# Mutating a minibinder against LuxR

The binder covers a mostly helical surface of LuxR, an HTH-type transcriptional regulator from Pseudomonadota. Aromatic and aliphatic side chains make up much of this surface, with polar and charged residues scattered among them.

Target sequence: MKVSKQEKALTRKRILRAAVDVISEKGFKSASMREIARRAEVGDATIYNYFPTKESLLYGYCEEKQREVAEALKMIDDFNEYTLREQLQQLTETELALWLPDREFLAEVFTLTFSAPVAGAVNLAETRRLFNHMVEEMIDAAIEVGEIPDQPYRELLAPLYWDYFTGVLAFWLKDDSQGYANTTQLVDRSVEMIAMVLQTALIGKALDLFSFMFRSQISRHLEKLGDYTAPWKQAKRRFMDGGDG

Starting binder, 63 residues with four helices: MIFFLIIKFQSSDDEDDRRKLRREILQVLVIEGQPFLAAIFLIFFGDDDDDDYDFFFELLENR

This is the structural model for those sequences.
Amino acid sequence: MKVSKQEKALTRKRILRAAVDVISEKGFKSASMREIARRAEVGDATIYNYFPTKESLLYGYCEEKQREVAEALKMIDDFNEYTLREQLQQLTETELALWLPDREFLAEVFTLTFSAPVAGAVNLAETRRLFNHMVEEMIDAAIEVGEIPDQPYRELLAPLYWDYFTGVLAFWLKDDSQGYANTTQLVDRSVEMIAMVLQTALIGKALDLFSFMFRSQISRHLEKLGDYTAPWKQAKRRFMDGGDG
Amino acid sequence: MIFFLIIKFQSSDDEDDRRKLRREILQVLVIEGQPFLAAIFLIFFGDDDDDDYDFFFELLENR
């Protein structure tokens, strides 16, 4: 059982590597399940036991990349002694380093996802969950030891970092600077800023402000639908009139 | 991905295209677990004439 489970995991990785190679060479549309199976040295029926569709291969590799990132971070002996800033920096740099050999494949993922964004967001759900779990673990650990204050909207932080990180990937895919120096500088400056913000109550205050603004928009929307003025509406008293009512 | 959708939305001059993109942006943000960011987007870019507020509340109800 354990050997069979380990063998299945290795076969899964071979199939995904073959898929990446074929898709990078031919594009997503032109890649075939049969050629991927041949490249992976598995039978045609066997590949469907692992991946029912070509789309499941594309997004399955994104999921495996997140598992590879998690394993790479676990291999860092003193990672739990890093500050939150250092952990977030390392996560982001490790992602870029591990995506580097597959940059053309990642461009295909972005192209497919942008052609059907709602479906893309659904198909990325597991990849996003794996990424968010790593970020949640880092933030929760930092709060537990008092490195950063508790955050009143804590459940929203990892999804925000996911959007930041996918923005970094998009920037990186268009970066033509030598050695991707512009992406490195973007990440250095933006992670430092994110970490500084997490040391404060700024996120909580900003969300409180936007919640107030949203409630105001709801009230305006309801007044538009109702189309009548509430009787309690009156002009304010004149400034400096002593507050007599 | 959300950044590219927002850029595409802001660069579009076609009103039907902008309506479609607003709806897609709201859907993606809710799917990604970003209801507060979707609410912020709605505050600045929502259109009462297109019932974007009703659409947003329907998305939240069906989560």

All structures and binding effects here are computed, so however reasonable they look, none has been measured. Each variant is built from the incumbent, the best design so far, and compared with it.

## F3S/V28A

F3S/V28A is a far poorer predicted binder. In the incumbent, binder F3 lies against target G167, and binder V28 meets target P117, V118 and A121. Both mutations remove nonpolar surface, a plausible cost, but the variant has no reliable bound structure to confirm it.

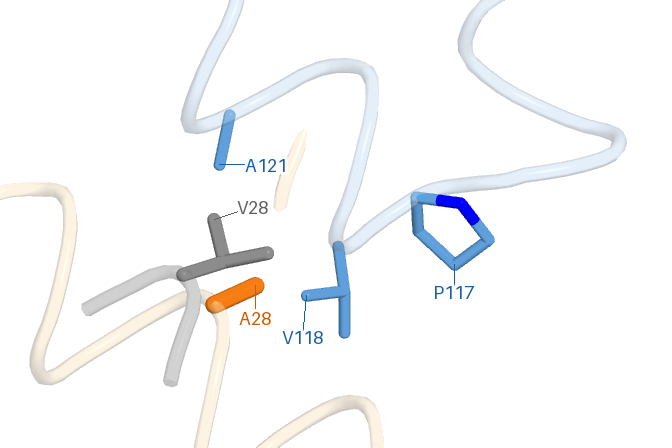
V28A near target P117, V118 and A121, with the old side chain gray, the new one orange and target residues blue. These views use one predicted model apiece and draw its polar contacts as dashes; the discussion ignores those that don't recur across predictions.

## E24L/I40F

E24L/I40F gives a poorer predicted binder. On helix 2, E24 touches target P117, whereas L24 only grazes V118. On helix 3, F40 keeps the contact with target F210, but binder F44 shifts from F210 to M213, perhaps crowded by the new ring. Either mutation could be responsible.

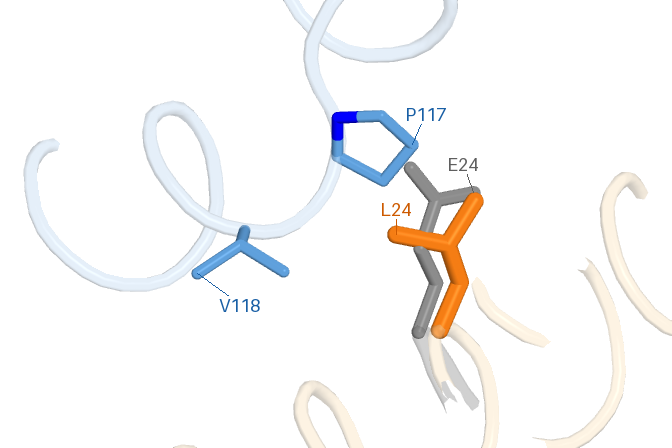
E24L beside target P117 and V118.

## I31W/F36W

With I31W/F36W, the design is a much poorer predicted binder. Binder I31 originally meets target A121 and V122 and makes a backbone hydrogen bond to R128, while F36 rests against target Y153, L156 and L207. No dependable pose emerges, possibly because one or both tryptophans are too bulky.

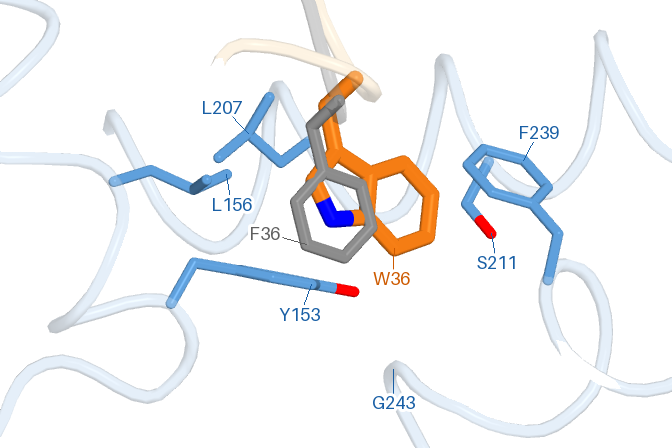
F36W with target Y153, L156, L207 and S211.

## M1N/I31Y

M1N/I31Y is a far poorer predicted binder. Short, polar asparagine replaces a methionine that spans target T113, F114, P117 and A121, and position 31 acquires a large ring. The variant cannot be placed confidently, so the cause stays open.

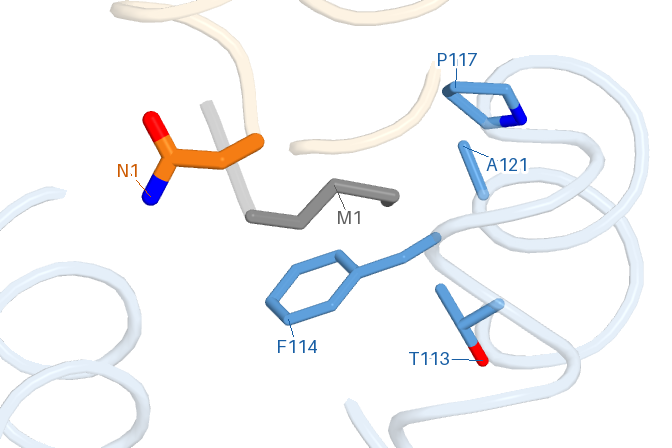
M1N among target T113, F114, P117 and A121.

## F4M/F36L

F4M/F36L is a better predicted binder and becomes the incumbent. On helix 1, M4 keeps target F114 and A170 while trading K174 for F110, and neighboring L5 gains F114. Binder L36 retains target Y153, L156 and L207. Aliphatic side chains may fit these patches more easily than rings, although neither mutation is tested alone.

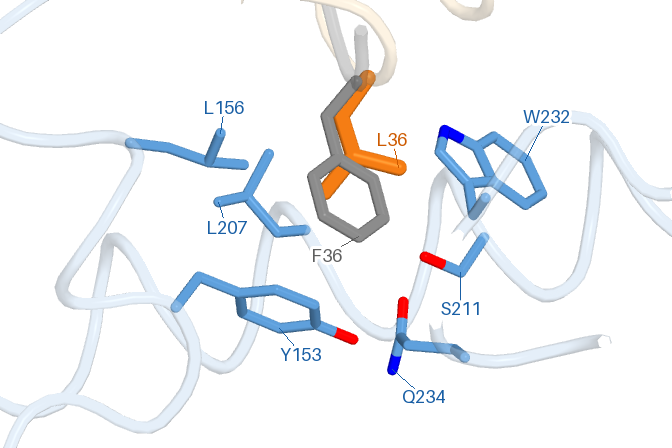
F36L near target Y153, L156, L207 and S211.

## M4L

M4L yields a comparable predicted binder, so M4 stays. Leucine holds target F114 and A170 but misses F110, suggesting that this contact is dispensable.

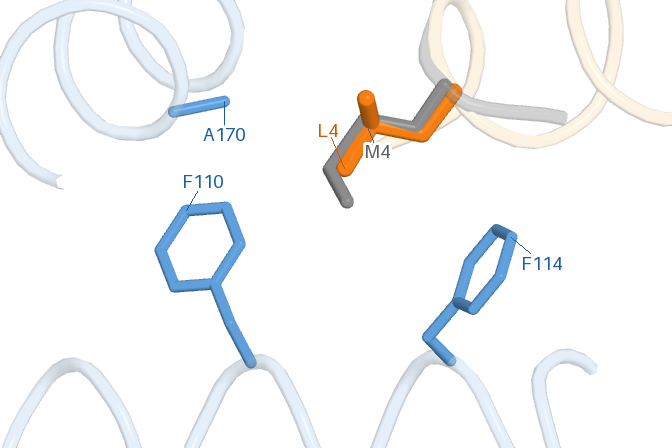
M4L beside target F110, F114 and A170.

## L36Y/F56M

As a predicted binder, L36Y/F56M is about level with the incumbent, which stays. Y36 keeps target Y153 and L156 but loses L207, and position 56 on helix 4 lets go of target F214. Other contacts lapse too, perhaps offset by binder I43 reaching target I218 and binder F57 reaching L225.

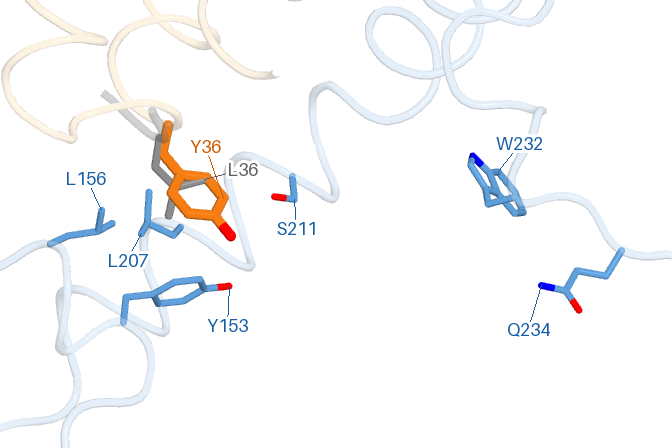
L36Y with target Y153, L156, L207 and S211.

## Q34L

Q34L makes a better predicted binder and is carried forward. In the loop between helices 2 and 3, glutamine hydrogen-bonds to target D163 and the backbone of P159. Leucine gives up both bonds, stays against P159 and L160, and adds L156. Covering this nonpolar patch seems worth more than hydrogen bonds that must compete with water.

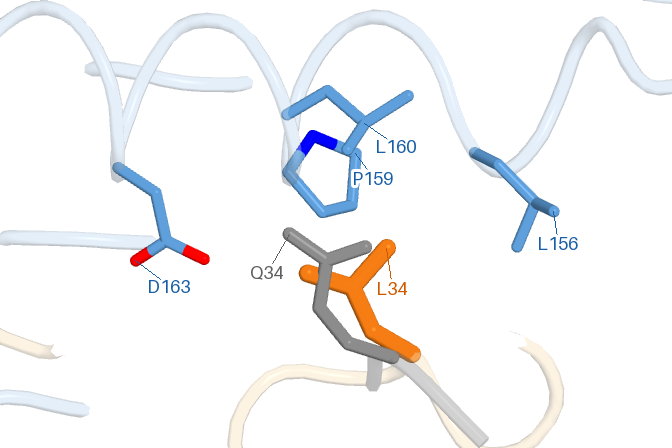
Q34L among target L156, P159, L160 and D163.

## M1R/E32P/L37I

M1R/E32P/L37I is a much poorer predicted binder. In the incumbent, M1 contacts target T113 and T166, E32 lies against target R128 near the like-charged D163, and L37 touches target L160. The variant has no trustworthy pose. Proline may disrupt helix 2, but the arginine's charge or the isoleucine's branching could also matter.

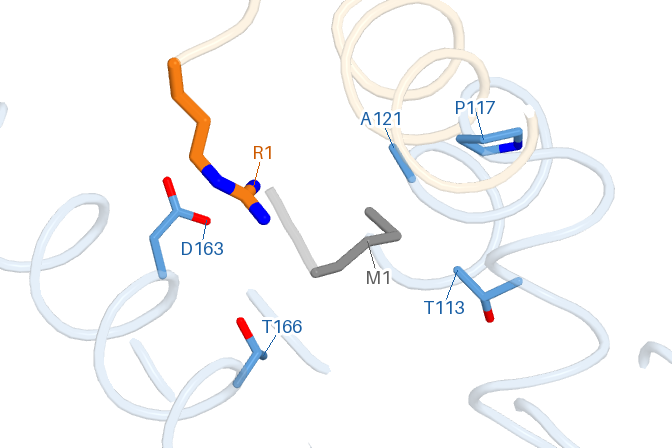
M1R, overlaid on the incumbent's pose, with target T113, P117, A121, D163 and T166.

## M4L/A39G

M4L/A39G amounts to a similar predicted binder and is not adopted. Here L4 keeps target F110, F114 and A170. Without alanine's methyl group, binder position 39 only brushes target F214, at no evident cost in this pairing.

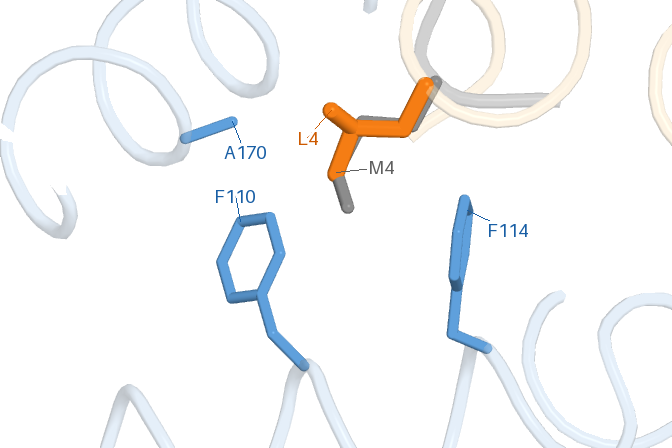
M4L with target F110, F114 and A170.

## Y53F

Y53F is neither a better nor a poorer predicted binder, and tyrosine stays. This helix 4 ring remains against target Q217 and H221 while exchanging I218 for F214, so its hydroxyl appears to add little.

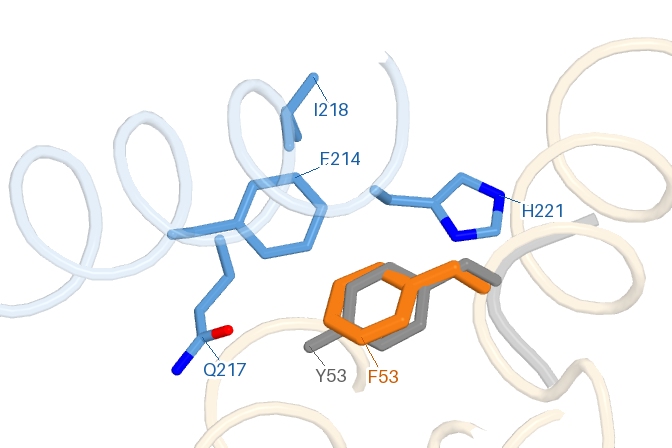
Y53F near target F214, Q217, I218 and H221.

## Q10L/I43M/D49N

Q10L/I43M/D49N produces a better predicted binder, the new incumbent. On helix 3, M43 keeps target M213, F214 and Q217 and extends to F210, while binder Y53 loses a contact with Q217. Methionine's reach is a plausible explanation. Binder positions 10 and 49 make no steady target contact before or after, but could contribute indirectly.

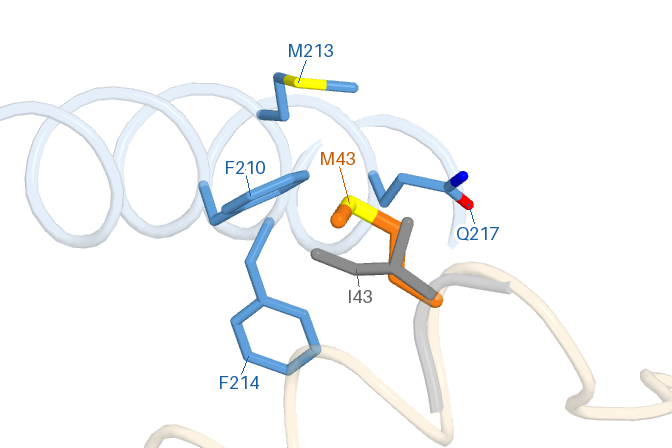
I43M among target F210, M213, F214 and Q217.

## I2V/Q27A/R63N

I2V/Q27A/R63N is a roughly equivalent predicted binder, leaving the incumbent in place. Though smaller, V2 still touches target D163 and A27 still touches target V118. The binder's last residue has no lasting contact in either form.

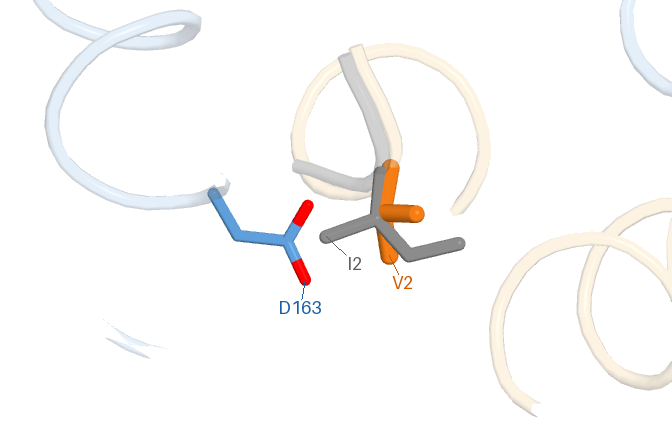
I2V beside target D163.

## L34Q

The reversion L34Q is a poorer predicted binder, so leucine stays. Glutamine recovers its hydrogen bonds to target P159 and D163 but loses L156 and L160. Elsewhere, binder D48 loses its salt bridge to target K224, while binder D54 and F57 gain target W232. The preference for leucine thus holds in two backgrounds.

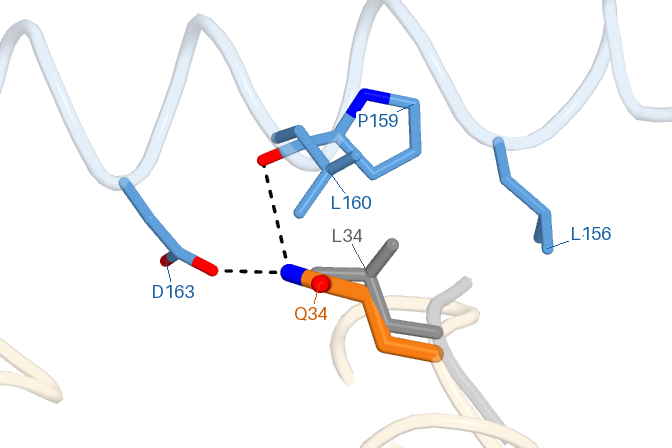
L34Q with target L156, P159, L160 and D163.

## I31A/L36F/M43S

Combining I31A/L36F/M43S leaves a far poorer predicted binder. A31 keeps the backbone hydrogen bond to target R128 but loses A121, and F36 trades target Y153 for S211. S43 loses target F210 and M213 and scarcely reaches F214 and Q217. Binder M4 also loses F110, and the D48 salt bridge goes. Reduced nonpolar contact is a likely cause, though no single mutation can be blamed.

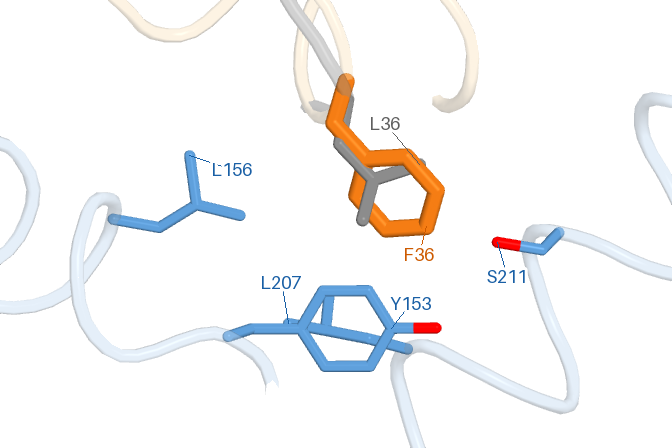
L36F near target Y153, L156, L207 and S211.

## I2V/M4L/Y53F

I2V/M4L/Y53F is on a par with the incumbent as a predicted binder and is not kept. V2 retains target D163, and L4 drops target F110. F53 loses target H221 and the hydrogen bond to Q217, yet lies against Q217 and I218, again suggesting the hydroxyl is optional.

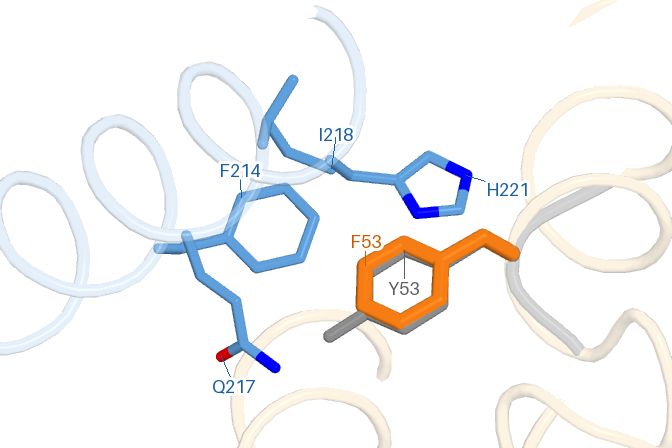
Y53F beside target F214, Q217, I218 and H221.

## I2V/M4L

I2V/M4L gives much the same predicted binder, and the incumbent stands. Valine covers target D163 as isoleucine does, while leucine keeps target F114 and A170 without F110.

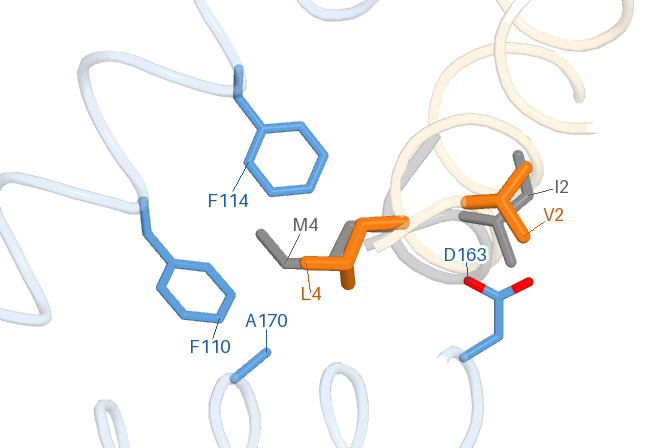
M4L and I2V with target F110, F114, D163 and A170.

## M4L in the current background

M4L alone is again a comparable predicted binder and is not adopted. Leucine loses target F110, and binder F3 moves from target D163 to G167. Either aliphatic side chain seems adequate at position 4.

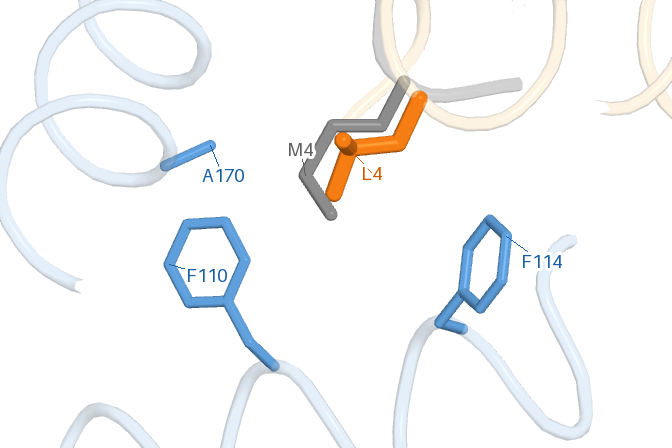
M4L near target F110, F114 and A170.

## F4M/Q10L/Q34L/F36L/I43M/D49N

The best design overall carries these six mutations. It is a far better predicted binder than the start, with a confidently modelled interface.

Final sequence: MIFMLIIKFLSSDDEDDRRKLRREILQVLVIEGLPLLAAIFLMFFGDDNDDDYDFFFELLENR

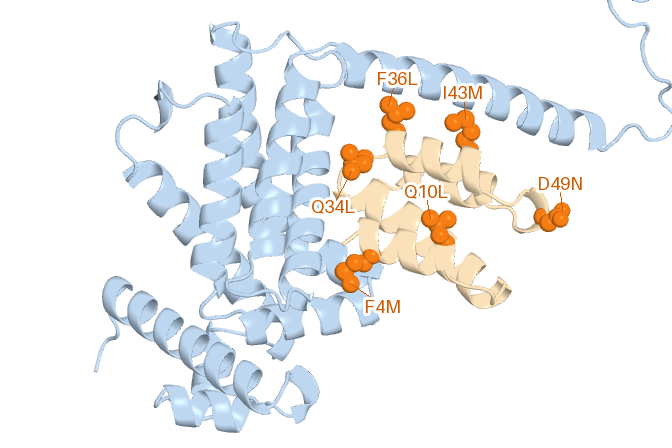
The whole final complex, with the target pale blue, the binder pale orange and side chains that differ from the start as orange spheres.

## What LuxR wants from a binder

The predictions favor medium-sized nonpolar side chains across three patches. The clearest case is leucine at binder position 34, against target L156, P159 and L160, where it outperforms a hydrogen-bonding glutamine. Binder L36 and L37 extend that coverage.

Along target F210, M213, F214 and I218, the favored design uses binder I40, M43 and F44 with the rings of helix 4. A long, flexible side chain appears to suit position 43, although the evidence comes from combined mutations. Position 53 accepts tyrosine or phenylalanine.

Around target F114, P117 and A121, binder M1, M4, L5, V28 and I31 carry the interface, and position 4 accepts methionine or leucine. Nearby positions 2 and 27 tolerate smaller residues.

The predictions disfavor variants with polar residues at binder positions 1, 3 or 43, alanine at 28 or 31, large rings at 31, tryptophan at 36, proline at 32, or the pair E24L/I40F. Each warning comes from mutations made together, so it applies most firmly to those combinations.